The starting design is a nanobody that sits across a strand and a neighbouring helix of a bacterial DUF4440 domain-containing protein, using CDR2, CDR3 and some framework. Every structure and outcome here is a computed prediction, with nothing measured at the bench.

Target: MPSTQTGKETAVSAAVEALRKAMVAGDKAVLEKLAMDELSYGHSSGRLENKAEFIATLTSGKAGFSAIELGDQTVNVVDKIALVRHVFNGTRRKEGDKMKLAILTVWLQQPDQWKLLARQAARL

Starting nanobody: EVQLVESGGGLVQAGGSLGLSCSASGLTVSTYSNGWYRQAPGKQREFVARIFTDGFIVYADTVKGRFTISRDNAKNTVYLQMNSLKPEDTAVYYCSSRRAYGREYWGQGTLVTVSS

The predicted pose of the binder on its target:
Amino acid sequence: MPSTQTGKETAVSAAVEALRKAMVAGDKAVLEKLAMDELSYGHSSGRLENKAEFIATLTSGKAGFSAIELGDQTVNVVDKIALVRHVFNGTRRKEGDKMKLAILTVWLQQPDQWKLLARQAARL
Amino acid sequence: EVQLVESGGGLVQAGGSLGLSCSASGLTVSTYSNGWYRQAPGKQREFVARIFTDGFIVYADTVKGRFTISRDNAKNTVYLQMNSLKPEDTAVYYCSSRRAYGREYWGQGTLVTVSS
């Protein structure tokens, strides 16, 4: 049924947008709900963060991004796993400079929402 | 074999300061990401601070502005300077080290008790 696949894609896309907003806002409560405890969050520098470190980085008020724009997004749902790719244009909060990244995020379907399991960035 | 050994724990009055050390053998701290966690009685282990291989530092909100993580590559040692200590900081403090890819190593812990 195309509607089941489309329904999952819509839900995943909404989770991606919620993540974008929470990252810009440094919204700890939303970030905690959107991420799996097993989160592996990879930066383009090769730095890896677990969930606690990812949240601490983004809620510090000095790190993370003051603006994030996502483009060229694709969503591929395979059963309970979603692969999301997009171009990430971010303005770094501390440095003030812009970054353009190719992003892969991996999402896992939970009973009531999709949660982020993994992210890896590469510089463009 | 890798070994991380914490030291510097003890009893300190609220408002006081304490410096913790984590001596590493079997790995070179400069090529690892180094962190501190703590566990209070009856609670889960919680993140305190981490210094990454590129020098980026992150702190938990509860310690930001009071604690400072650092490392001395020549001594192969990671430090946690704890200032303005509160009774809520009472915990066993663990250091950890990991590469970007690979297992995380943990020390045995050092007890910090902050009395009012």

Numbering is sequential along each chain, with no antibody scheme. In CDR2, Phe52, Asp54 and Phe56 gather around the target's strand residue Arg47, while Val58 rests on its helix. Arg50 and CDR3's Arg98 form salt bridges with the target's helical Glu53, and Ala100 and Tyr101 cover its Leu48. Framework Tyr37 hydrogen-bonds to the target's Asn50 and Glu53, and Phe47 lies against the helix.

Round 1 changes phenylalanine 56 to leucine, replacing a ring that touches the target's Arg47, Thr57 and Ala63. The edit yields a tighter predicted binder and becomes the current lead. Leucine keeps Arg47 and Ala63, and the binder's Phe52 now reaches Glu53, so less bulk may let CDR2 settle better.

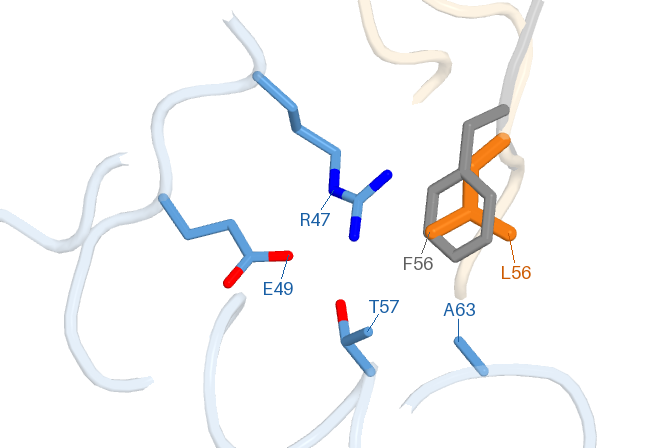
Phenylalanine 56 to leucine near target Arg47, Thr57 and Ala63, with the old side chain gray, the new one orange and the target's residues blue. Here and below, any dashes link polar atoms that lie close in one sampled model; the text goes by what most predictions agree on, which may be fewer bonds.

Round 2 pairs phenylalanine 52 to tyrosine with leucine 56 to valine. Phe52 lies against the target's Arg47, Glu49 and Glu53, and Leu56 against Arg47 and Ala63. Basically, the pair pushes predicted binding far downward. No reliable pose emerges, and either the added hydroxyl or the shorter side chain could be responsible.

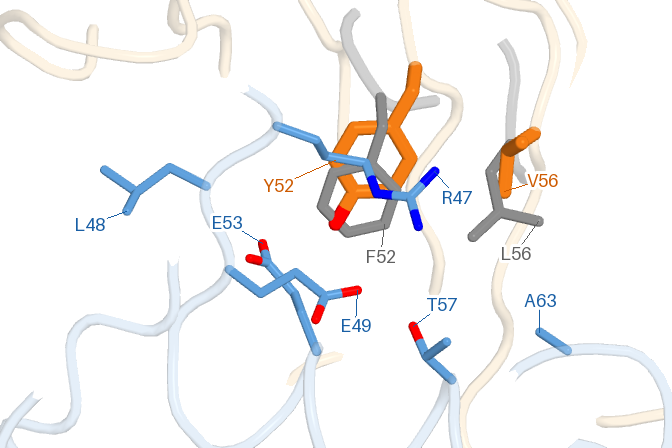
Phenylalanine 52 to tyrosine and leucine 56 to valine, with target Arg47, Glu49, Glu53 and Ala63.

Round 3 tries phenylalanine 52 to glutamate, at the same three target residues. This binder is predicted to underperform the current lead badly, and its placement is uncertain. An acid beside the target's Glu49 and Glu53 probably costs more than pairing with Arg47 could repay.

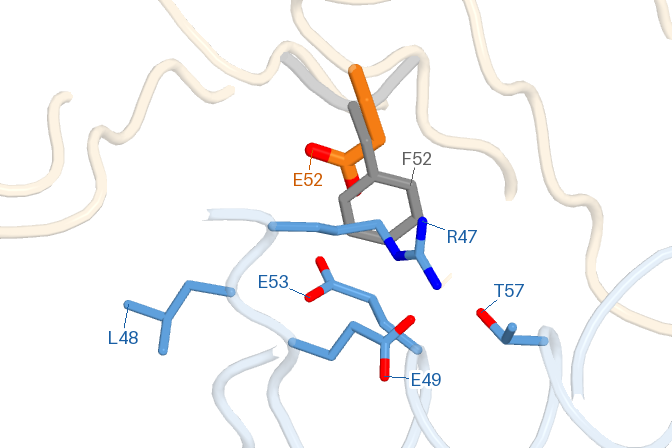
Phenylalanine 52 to glutamate, laid onto the earlier pose, near target Arg47, Glu49 and Glu53.

Round 4 takes phenylalanine 52 to histidine, putting a different ring against that patch. This renders the binder much less potent in the prediction, again without a dependable pose. Histidine is likely too small and polar to cover the aliphatic stems of those charged side chains.

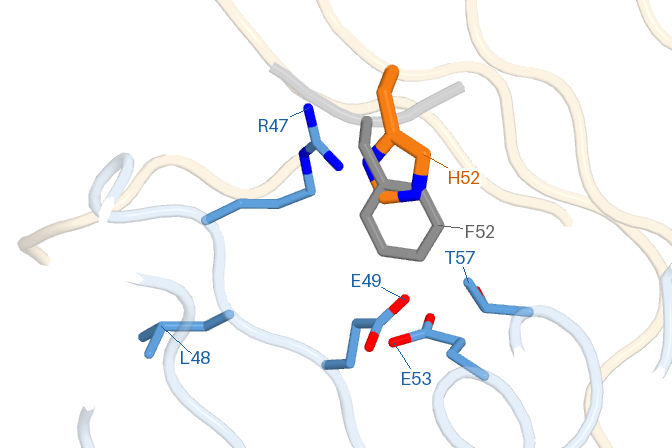
Phenylalanine 52 to histidine beside target Arg47, Glu49 and Glu53.

Round 5 combines phenylalanine 52 to leucine with leucine 56 to tyrosine, two positions that both touch the target's Arg47. Following these edits, the target is expected to be bound far worse than by the current lead. No clear pose forms; losing the flat face at 52 and restoring bulk at 56 are both plausible causes.

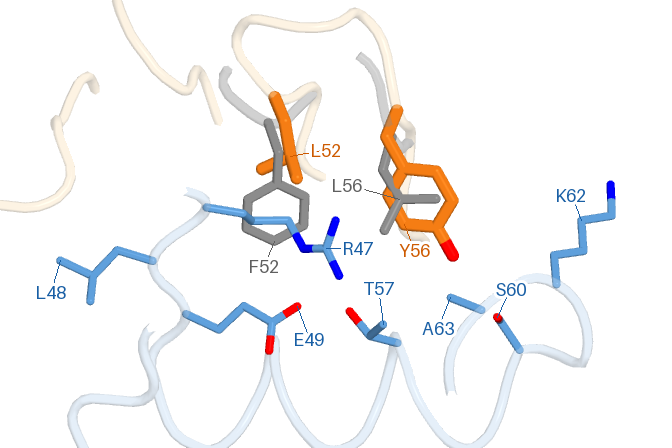
Phenylalanine 52 to leucine and leucine 56 to tyrosine, laid onto the earlier pose, near target Arg47, Glu49 and Ala63.

Round 6 makes three edits: phenylalanine 52 to tryptophan, isoleucine 57 to glutamate and valine 58 to isoleucine. Phe52 covers the patch around Arg47, Ile57 has no steady contact, and Val58 touches the target's Ala56 and Thr57. Together they yield a tighter predicted binder, which takes over as the current lead. Trp52 lies on Arg47 and Glu49, Ile58 adds Glu53, and Glu57 stays clear of the target. Framework Asp61 meets the target's Lys28, while Asp54 loses its salt bridge. Fuller hydrophobic packing may explain the gain, though no single edit can claim it.

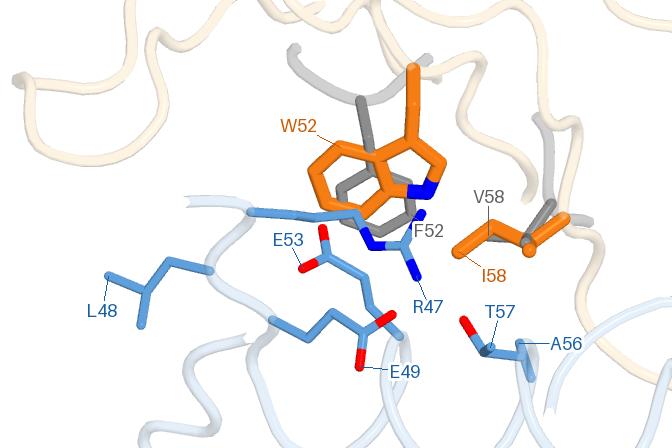
Phenylalanine 52 to tryptophan and valine 58 to isoleucine, with target Arg47, Glu49, Glu53, Ala56 and Thr57.

Round 7 changes alanine 100 to proline, where CDR3 now rests on the target's Gly46. Basically, this moves predicted binding nowhere, and the current lead stays. Proline adds contact with Leu48, but the binder's Tyr101 loses a hydrogen bond to Gln120, so the effects may cancel.

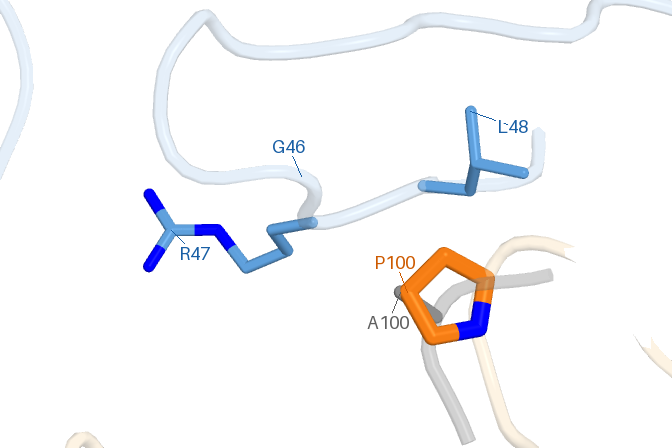
Alanine 100 to proline beside target Gly46, Arg47 and Leu48.

Round 8 tests arginine 98 to tyrosine. The arginine bonds to the target's Leu48 backbone and forms a salt bridge with Glu53. The edited binder is predicted to underperform the current lead. Tyrosine hydrogen-bonds to both partners and leans on Leu48, so the missing positive charge is the likely cost.

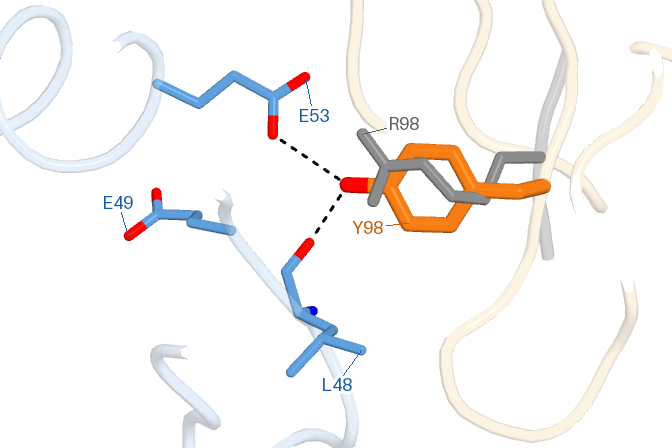
Arginine 98 to tyrosine near target Leu48, Glu49 and Glu53.

Round 9 joins tryptophan 52 to glutamate with isoleucine 58 to glutamine, replacing contacts with the target's strand (Arg47, Glu49) and helix (Glu53, Ala56, Thr57). The pair renders the binder far less potent as modelled, with no settled pose. Both sites presumably need their hydrophobic surface.

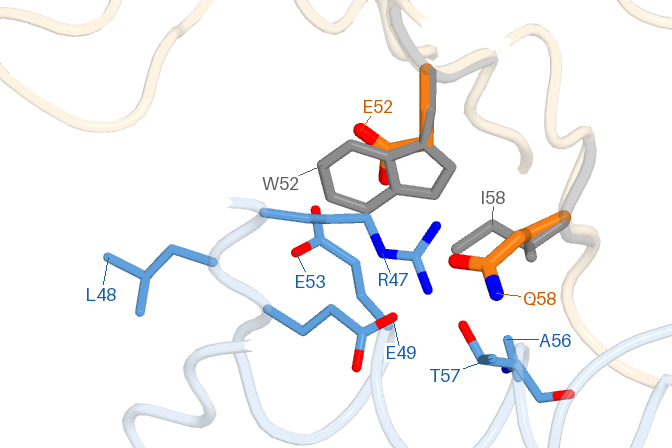
Tryptophan 52 to glutamate and isoleucine 58 to glutamine, laid onto the earlier pose, near target Arg47, Glu49, Glu53 and Thr57.

Round 10 brings arginine 50 to alanine, arginine 98 to tyrosine and tyrosine 101 to leucine. Both arginines pair with the target's Glu53, while Tyr101 touches Leu48 and bonds to Gln120. Following these edits, predicted binding is far worse and the pose unreliable. Leaving Glu53 with neither positive partner is a likely contributor.

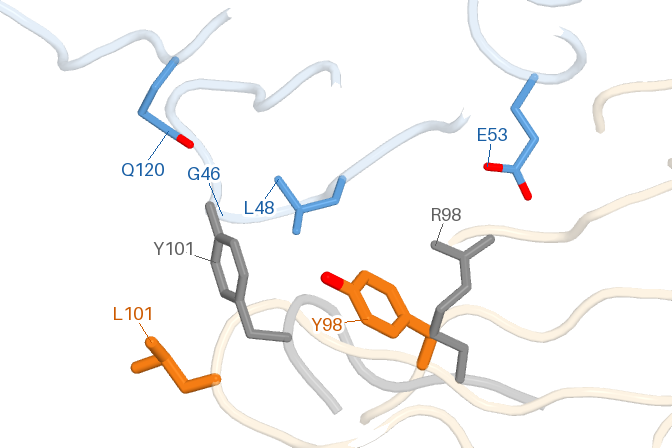
Arginine 98 to tyrosine and tyrosine 101 to leucine, with target Leu48, Glu53 and Gln120.

Round 11 changes aspartate 54 to isoleucine, at a residue that now only grazes the target's Arg47. This yields a much looser predicted binder. Isoleucine makes no steady contact, and so small a loss hardly explains the drop. Aspartate may support the CDR2 turn or offer a favourable charge near Arg47.

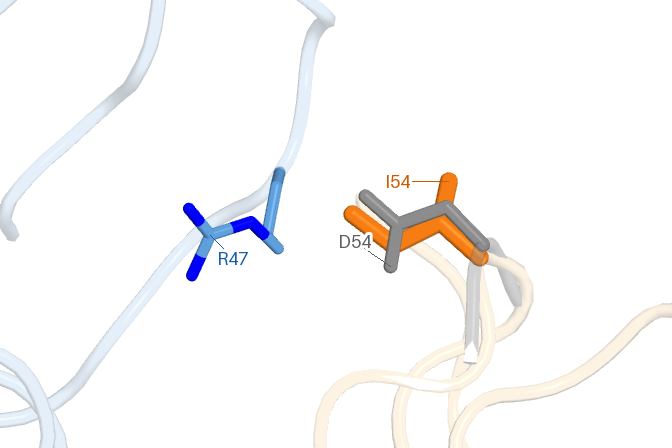
Aspartate 54 to isoleucine beside target Arg47.

Round 12 combines isoleucine 58 to phenylalanine, arginine 98 to valine and tyrosine 101 to arginine. The old residues hold the target's helix, its Glu53 and Leu48, and its Leu48 and Gln120, respectively. Basically, the trio sends predicted binding sharply downward. With no trustworthy pose, crowding at the helix cannot be separated from lost CDR3 bonds.

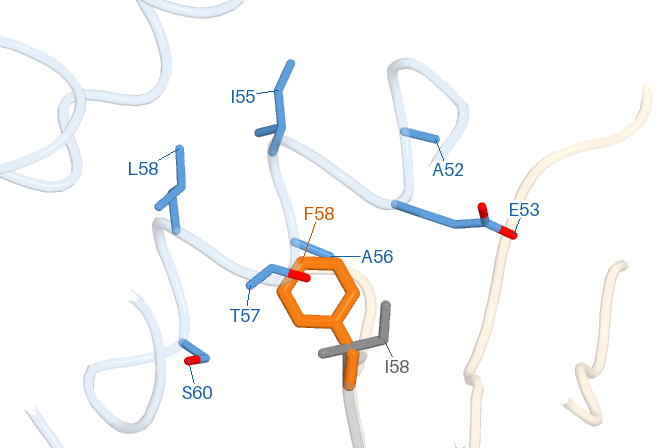
Isoleucine 58 to phenylalanine, laid onto the earlier pose, near target Glu53, Ala56 and Thr57.

Round 13 pairs tryptophan 52 to histidine with alanine 100 to histidine, at contacts with the target's Arg47 and Glu49 and with its Gly46. This binder is predicted to fall far short of the current lead. His52 keeps only Arg47 and His100 touches nothing steadily, suggesting too little ring at 52 and perhaps too much at 100.

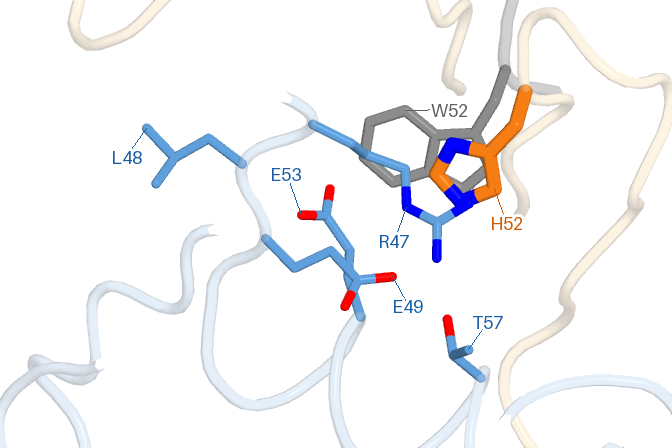
Tryptophan 52 to histidine near target Arg47, Glu49 and Glu53.

Round 14 tries tryptophan 52 to tyrosine, leucine 56 to phenylalanine and tyrosine 101 to phenylalanine. Trp52 covers the target's Arg47 and Glu49, Leu56 brushes Arg47 and Ala63, and Tyr101 engages Leu48 and Gln120. The edits render the binder much less potent by prediction. Phe56 regains its original contacts, but Tyr52 loses Glu49, and Phe101, lacking the hydroxyl, disengages. Any of the three may contribute, since Phe56 also trailed leucine earlier.

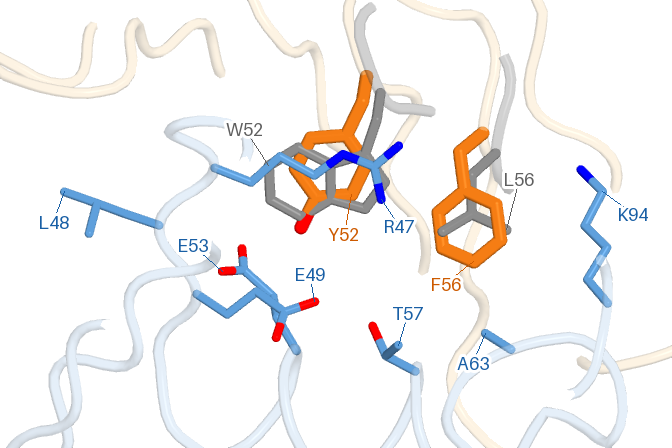
Tryptophan 52 to tyrosine and leucine 56 to phenylalanine, with target Arg47, Glu49, Thr57 and Ala63.

Round 15 changes only isoleucine 58 to tyrosine, against the target's Glu53, Ala56 and Thr57. Following this edit, the target is expected to be bound far worse, with no convincing pose. This shallow helix face probably lacks room for a ring.

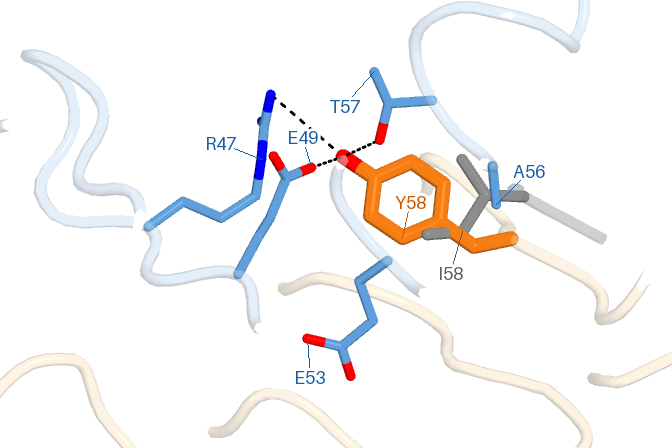
Isoleucine 58 to tyrosine beside target Glu53, Ala56 and Thr57.

Round 16 makes arginine 50 to serine, tyrosine 59 to alanine and alanine 100 to serine. Arg50 pairs with the target's Glu53, Tyr59 skims Ala56, and Ala100 rests on Gly46. The set yields a looser predicted binder. Ser100 hydrogen-bonds to the Gly46 backbone, and the binder's Leu56 and Glu57 reach Lys62. However, Ser50 only grazes Glu53, and the Ile58–Glu53, Asp61–Lys28 and Tyr101–Gln120 contacts go. Those losses, including the salt bridge, likely outweigh the gains.

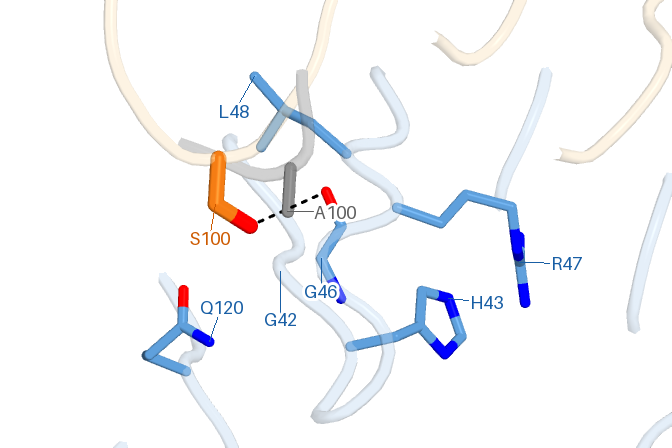
Alanine 100 to serine, with the old binder laid onto the new pose, near target His43, Gly46 and Gln120.

Round 17 combines tyrosine 59 to histidine with alanine 100 to proline, at a faint contact with the target's Ala56 and a firmer one with Gly46. Basically, the pair pushes predicted binding upward and becomes the current lead. Both positions keep their contacts. Elsewhere, Trp52 gains the target's Leu48, Leu56 gains Lys62 and Asp54 recovers its salt bridge to Arg47, while the Ile58–Glu53 and Asp61–Lys28 contacts fade. Proline alone was neutral, so histidine or the combination may reseat CDR2.

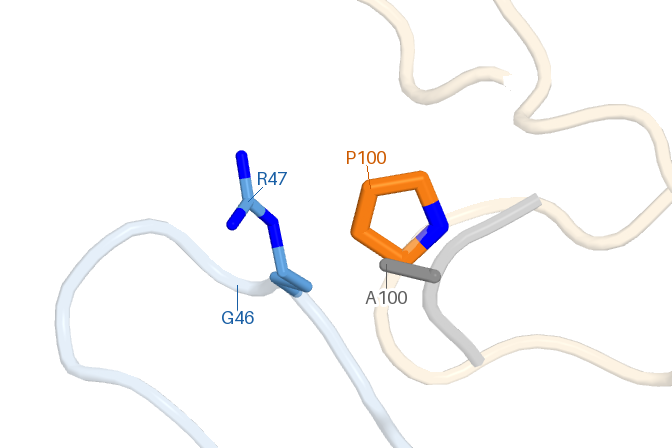
Alanine 100 to proline next to target Gly46 and Arg47.

That design is the best overall, carrying Trp52, Leu56, Glu57, Ile58, His59 and Pro100. It is predicted to bind far better than the start, with moderate confidence in the interface.

Final nanobody: EVQLVESGGGLVQAGGSLGLSCSASGLTVSTYSNGWYRQAPGKQREFVARIWTDGLEIHADTVKGRFTISRDNAKNTVYLQMNSLKPEDTAVYYCSSRRPYGREYWGQGTLVTVSS

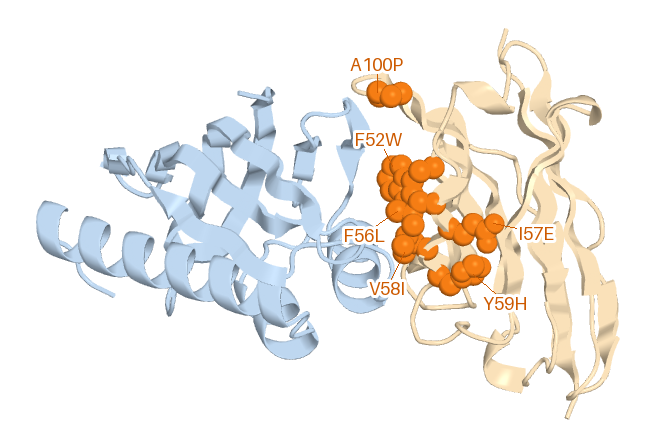
The whole final complex, with the target pale blue, the binder pale orange and side chains that differ from the start as orange spheres.

Against this target, the predictions favor a large hydrophobic ring at binder position 52, tryptophan or phenylalanine, over the target's Arg47 and Glu49. They favor arginines at 50 and 98 around its Glu53, and aspartate at 54 near its Arg47. Moderate aliphatic side chains suit 56 and 58, with leucine and isoleucine in the best design. Position 100 takes compact alanine or proline against Gly46, and Tyr101 offers a hydroxyl to Gln120. Histidine at 59 is supported only alongside Pro100, and framework Tyr37 and Phe47 remain untested contacts. The predictions argue against acidic or small polar residues at 52, rings at 56 or 58, isoleucine at 54, and removing positive charge from around Glu53.